Designing a helical minibinder against B1L550

The binding site on the protein with UniProt accession B1L550 poses an awkward chemical problem. Acidic and basic side chains lie close together around a few nonpolar ones, so a binder must cover the greasy spots while accommodating charges that water already solvates well. All structures and binding changes here come from a computer model judging predicted interfaces, and none is measured.

Target sequence: MRLPEELLERARDIHSEAPSHRIKLDRVGSFGLKVPVEFKGFLLLAEADVWVSLPEGRRGVDLSRQVEAIYELSNPPKDPFSLCREAAISLLEKLNYADSSGVSIRFDAPLQDGESLKYYGVEISSIASDEIINKIRVEILGMTACPCTAELIRAYKSSEIAATHTQRSLGILEVSTKAEHPDPDKLASIIERAMSSPLRTYTKRPDEGGLVIRSLSNARLAEDVVREMIHLFLEEFGHLPEDTHILAAVRSMESVHMHDIYAERSFSLDEIRKEISSH

Starting binder: DPVEEARKYFLEAIKLILEALRLLRKGDVEEAAELYEEALELLEEALEIAIEAGNEELIKRIKRLIELVEKLIEKLEKKLKG

The predicted pose of the binder on its target:
Amino acid sequence: MRLPEELLERARDIHSEAPSHRIKLDRVGSFGLKVPVEFKGFLLLAEADVWVSLPEGRRGVDLSRQVEAIYELSNPPKDPFSLCREAAISLLEKLNYADSSGVSIRFDAPLQDGESLKYYGVEISSIASDEIINKIRVEILGMTACPCTAELIRAYKSSEIAATHTQRSLGILEVSTKAEHPDPDKLASIIERAMSSPLRTYTKRPDEGGLVIRSLSNARLAEDVVREMIHLFLEEFGHLPEDTHILAAVRSMESVHMHDIYAERSFSLDEIRKEISSH
Amino acid sequence: DPVEEARKYFLEAIKLILEALRLLRKGDVEEAAELYEEALELLEEALEIAIEAGNEELIKRIKRLIELVEKLIEKLEKKLKG
């Protein structure tokens, strides 16, 4: 059933009224929207959040226009970065009372793994106001091997590395910049190269043995994984604007403990360069 | 580096679009239209550079933003005529 459009002339526009309490809101949005995206030849289901700021003199946001802003741009499917940026701009155009808008898009990105695929987590966002700020978070699992236990076992047998505990570790890189979003595959590669070994979708026994040996030969503390991520990030992305902000972190699900180990460093590019050059 | 110059033009065009939107909120329609046109000129120049460099991903992104700006200009031109 469709109501007569003539009613729009007689009904109050509740959203454009002043509120009883004149308090601005930072984010008023529609969250958990399902959108299709095209990423590196794959058609993926993504989840999107859209929002705008709301000034203290406006009672509500036109939520249907908010959803319209992203859905009009999502068919036919396009790459998530263009969708994110364009939707953030369209939100400000359609909701002209807002002084800022935001769009977040989350998906699992495919990554080639021999003859198969594996997946890693991606969340991108674009925040538009006087300028646009682009943020990307990448999460990927790798394998870490404990160097402390490896050294103890080596000393016990007076031999090369024989054993240590290995575990899955979640690596995280998050980048906030005025430049375009960094390539998520490059961020995932940085995380994997910082680990003791990458994880595979599946292996046969000879390959599994090789994977474990690789991780033992490349045993690293969680702290040193974070340091290596930062080093590799600077090699690949040191050209980004100096006020680019990065978070590098590892959460290691230590196989011999009831709890996880966590290491993290956040910094701007100008900040970390000064720190490194002082030594 | 031509690709980095094209990226700079792309980002500057976004800043002009955002400034145009801010001017529209204040009712400065003609000045906003000028900024949209300036943004389009930057994007067209960035596109030529990206095509010459053969950077397919940058080409695609520039073309999509051009399409958005063209829609914004068309919408604004209807307001000026009315």

The binder initially meets the target with helices 1 and 3. Its F10, I14, L18, L21, L68 and L72 rest on a surface that includes target R85, I89, E93 and I132. Around them, binder R7 and R61 form salt bridges with target E180, while binder R22, R64 and K75 pair with target D130, D79 and E93, respectively. Each variant is built from and compared with the working design, the best binder so far. Swaps always refer to binder residues.

The first variant, E4R/L72M, sharply decreases predicted affinity. Beforehand, binder E4 on helix 1 has no stable partner, and L72 on helix 3 lies against target E93. Afterwards the model cannot place the binder reliably, so the contacts cannot tell us which swap is responsible.

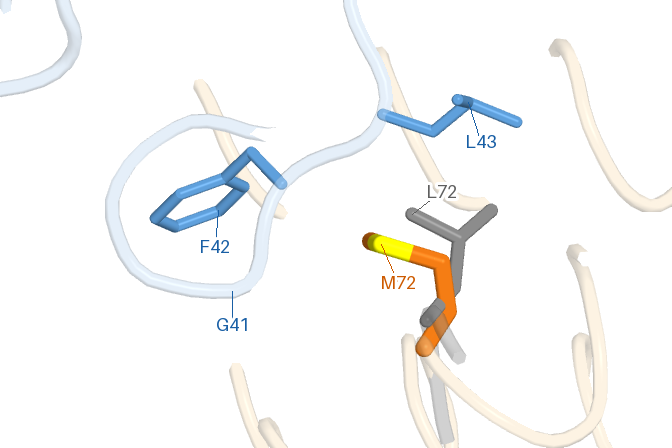
L72M near target G41, F42 and L43, with the old binder overlaid on the new pose; close-ups show the old side chain gray, the new one orange and target residues blue. The close-ups each come from a single predicted structure, whose polar contacts are dashed; the discussion ignores those that don't recur across predictions.

With R7W/L42K, predicted affinity is essentially unchanged. On helix 1, tryptophan replaces the salt bridge to target E180 with packing against the same residue, apparently an even trade. Binder position 42, on helix 2, makes no lasting contact in either form. Neither swap is kept.

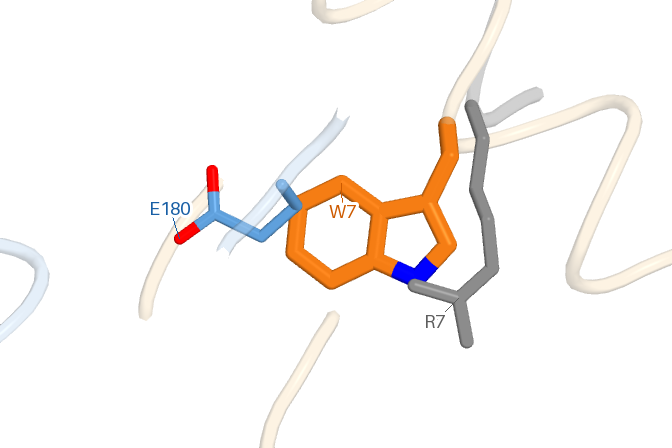
R7W beside target E180.

E4R alone brings a large decrease in predicted affinity. The binder's placement again becomes uncertain, so this charge reversal is enough to unsettle the starting design without L72M. Since the original glutamate has no regular partner, no lost contact explains why.

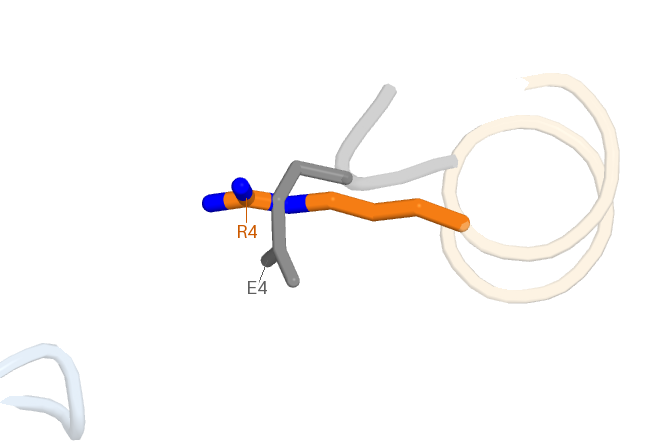
E4R, with no target residue near enough to draw.

For E4R/L11M, predicted affinity decreases slightly. Binder R4 now grazes target H239, and M11, further along helix 1, covers target A179 as the leucine did. Comparison with E4R alone suggests that the flexible methionine helps the binder accommodate R4, but the starting sequence remains the working design.

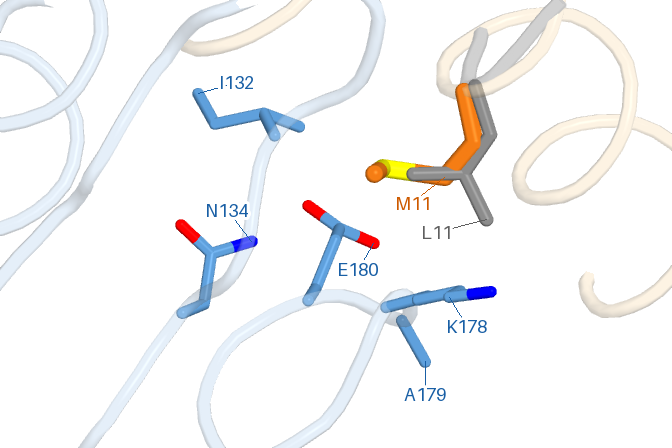
L11M among target I132, N134, K178, A179 and E180.

R64Y, on helix 3, greatly increases predicted affinity. The arginine paired with target D79 but also lay against target K78, another positive side chain. Tyrosine keeps that packing and adds target S82, while binder R61 takes over the bridge to target D79. A neutral ring plausibly covers this spot without crowding like charges together. This variant becomes the working design.

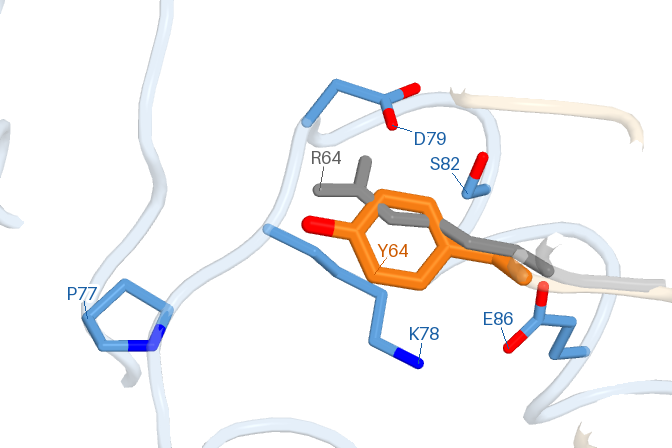
R64Y with target K78, D79 and S82.

Predicted affinity holds steady with L68M. This helix 3 methionine retains leucine's contacts with target E86 and I89 and also reaches target S90. The extra reach brings no evident benefit, and leucine stays.

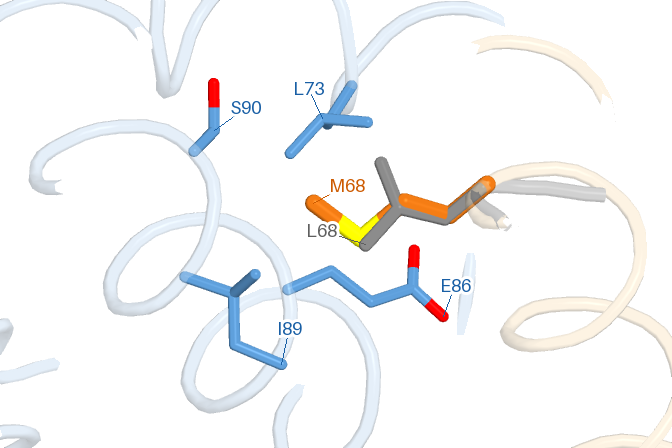
L68M with target L73, E86, I89 and S90.

R7W/L21I also leaves predicted affinity about level. Binder W7 again leans on target E180, and the branched isoleucine on helix 1 touches target L92 as well as leucine's partner, E93. One nonpolar shape seems to serve about as well as the other, and the pair is set aside.

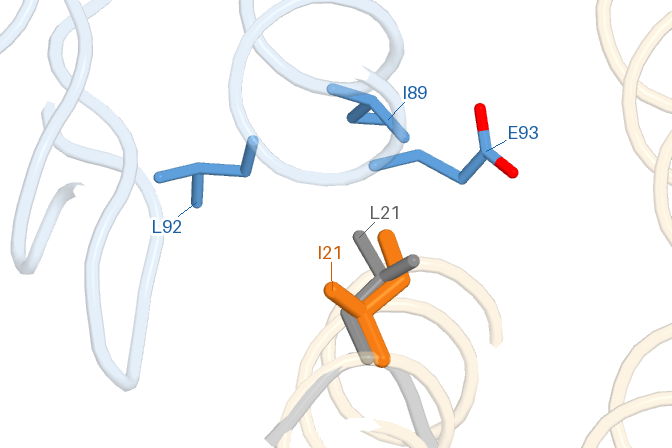
L21I beside target I89, L92 and E93.

On its own, R7W makes no appreciable difference to predicted affinity. Packing replaces the salt bridge to target E180, and binder F10 loses its contact with that glutamate. The bridge is evidently replaceable, perhaps because an exposed ion pair gains little over separately hydrated charges. The working design is unchanged.

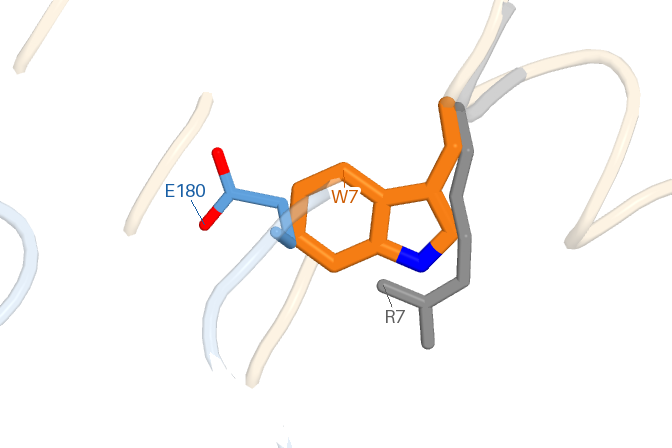
The R7W swap and target E180.

F10W/L11Y decreases predicted affinity. On helix 1, W10 keeps phenylalanine's contacts with target R85 and E180, while Y11 turns a glancing touch into packing on target A179 and a hydrogen bond to the target E180 backbone. Elsewhere, however, binder I14 leaves target R85, and binder R61 loses its bridge to target D79. The larger rings may gain locally while disturbing the wider fit, and both are dropped.

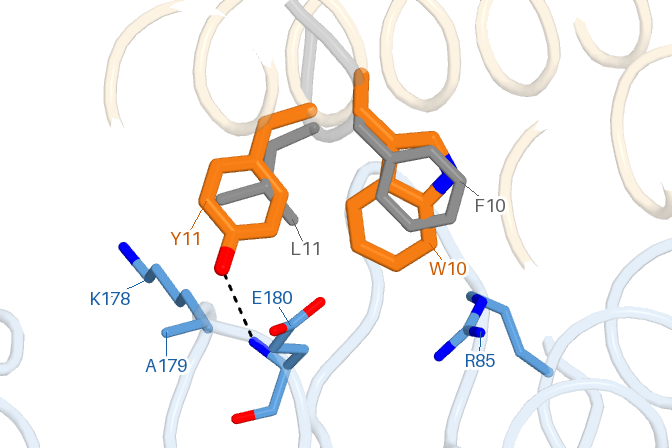
F10W/L11Y with target R85, K178, A179 and E180.

R7W/F10Y/L11M/Y64L gives a slight increase in predicted affinity. Binder Y10, a phenylalanine with an added hydroxyl, hydrogen-bonds to target R85 while still lying against it. Binder M11 settles onto target A179, which leucine only brushed in the working design, and W7 rests on target E180. Binder L64 retains target K78 but gives up S82. The new hydrogen bond is an appealing explanation, but no swap can be credited separately. All four enter the working design.

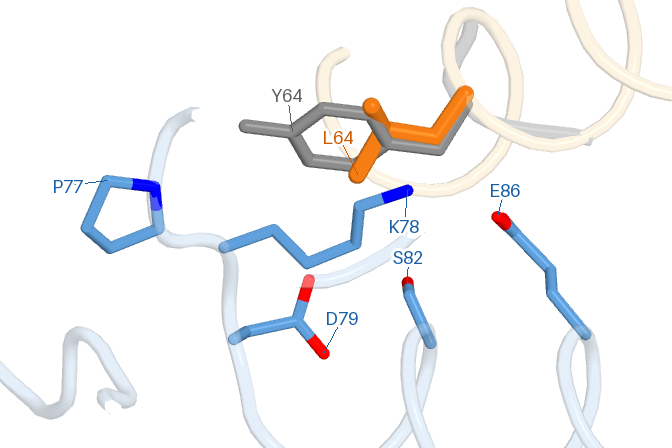
Y64L with target K78, D79 and S82.

With Y10D/R25F/R61D, predicted affinity decreases steeply. The swaps remove the ring that held target R85, the helix 1 arginine that reached target N96 and the A98 backbone, and the helix 3 arginine paired with target D79. An aspartate facing D79 could be repelled, but the new pose is too uncertain to interpret. The variant is discarded.

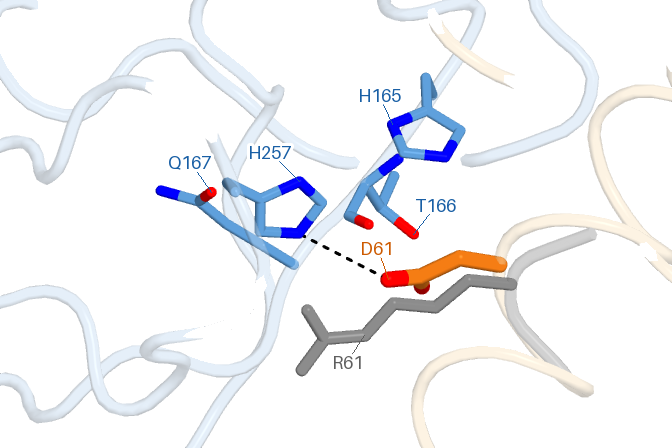
R61D near target H165, T166, Q167 and H257, with the old binder overlaid on the new pose.

W7H/K15Y/L64E/L65Y produces a large decrease in predicted affinity. Where leucine lay against target K78, binder E64 hydrogen-bonds to target S82 but brings its negative charge near target E86. Binder position 65 trades a backbone hydrogen bond with target E86 for a bond to target R85, while binder Y10 abandons that arginine for target E180. Binder H7 contacts target A179 and E180, and position 15 remains marginal. Repulsion and competition between the tyrosines are both plausible causes. Nothing is carried forward.

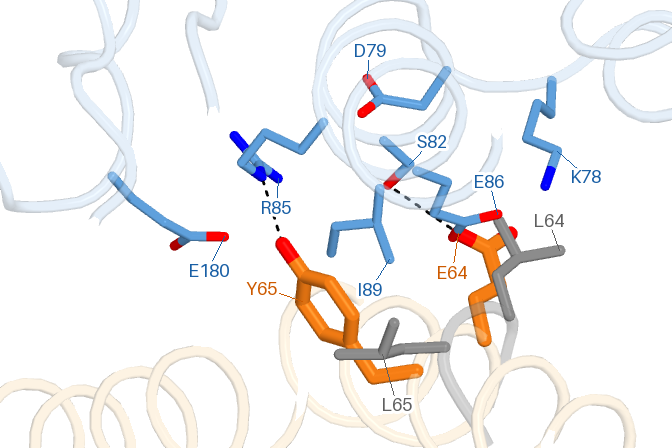
L64E/L65Y with target K78, S82, R85, E86 and E180.

For E4R/K15R/L35E/L42K/I51K, predicted affinity increases. Binder E4 only skimmed target H239, whereas R4 lies against it and forms a hydrogen bond. Binder position 15 shifts its faint contact from target E131 to K178. The three helix 2 swaps replace nonpolar residues with charged ones and make no persistent target contact. Binder I14 and L18 gain packing on target R85 and I132, respectively, although binder R22 lets go of target D130. E4R thus appears to depend on its surroundings, here again including M11, though its share of the gain is unknown. All five swaps join the working design.

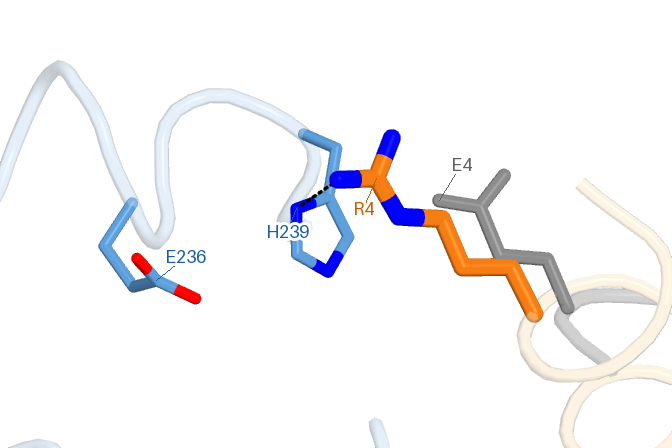
E4R beside target E236 and H239.

L21I/L68H/K75A decreases predicted affinity. Binder I21 preserves the contacts with target L92 and E93. On helix 3, H68 exchanges packing on target E86 and I89 for hydrogen bonds to target E86 and E93, and A75 loses lysine's salt bridge to target E93. Lost nonpolar cover, the missing ion pair or both may outweigh the new bonds and any relief of repulsion from target K94. These swaps are left behind.

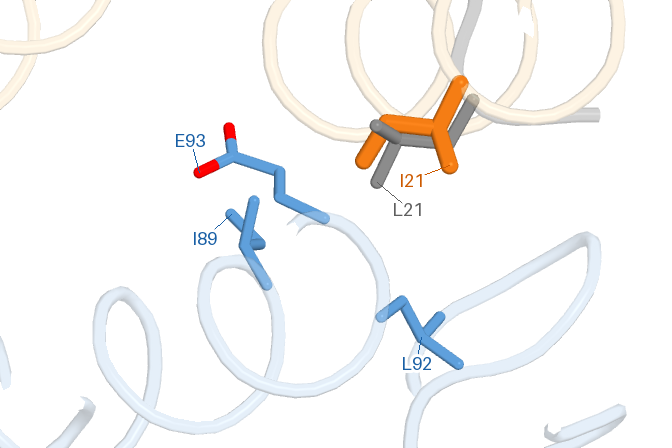
L21I with target I89, L92 and E93.

The best design overall carries E4R/R7W/F10Y/L11M/K15R/L35E/L42K/I51K/R64L relative to the start, and its predicted affinity is far higher, with a confidently modelled interface.

Final binder: DPVREAWKYYMEAIRLILEALRLLRKGDVEEAAEEYEEALEKLEEALEIAKEAGNEELIKRIKLLIELVEKLIEKLEKKLKG

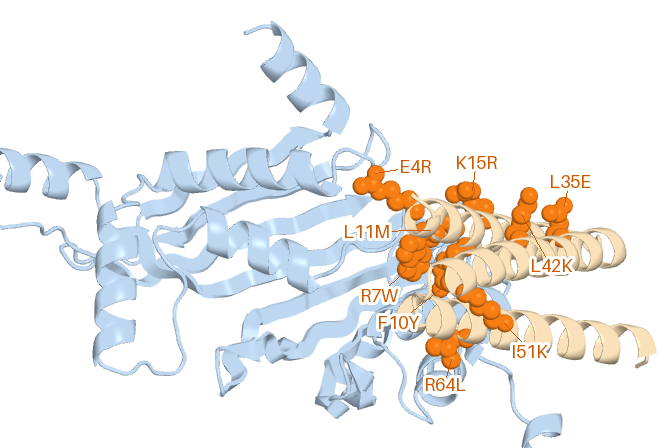
The final complex, with the target pale blue, the binder pale orange and side chains that differ from the start as orange spheres.

The predictions favor a nonpolar strip along binder helices 1 and 3, with I14, L18, L21 and L68 covering target I89, L92 and I132, and M11 on target A179. The clearest preference is for an uncharged packing residue, tyrosine or leucine, at binder position 64 beside target K78. Binder position 10 suits phenylalanine or tyrosine against target R85, while position 7 accepts arginine or tryptophan. At the edges, the favored design pairs binder R61 and K75 with target D79 and E93, and binder R4 reaches target H239 only in variants that also carry M11. Judging from combined swaps, the predictions discourage acids at binder positions 10, 61 and 64, enlarging positions 10 and 11 together, and giving up established packing for extra hydrogen bonds.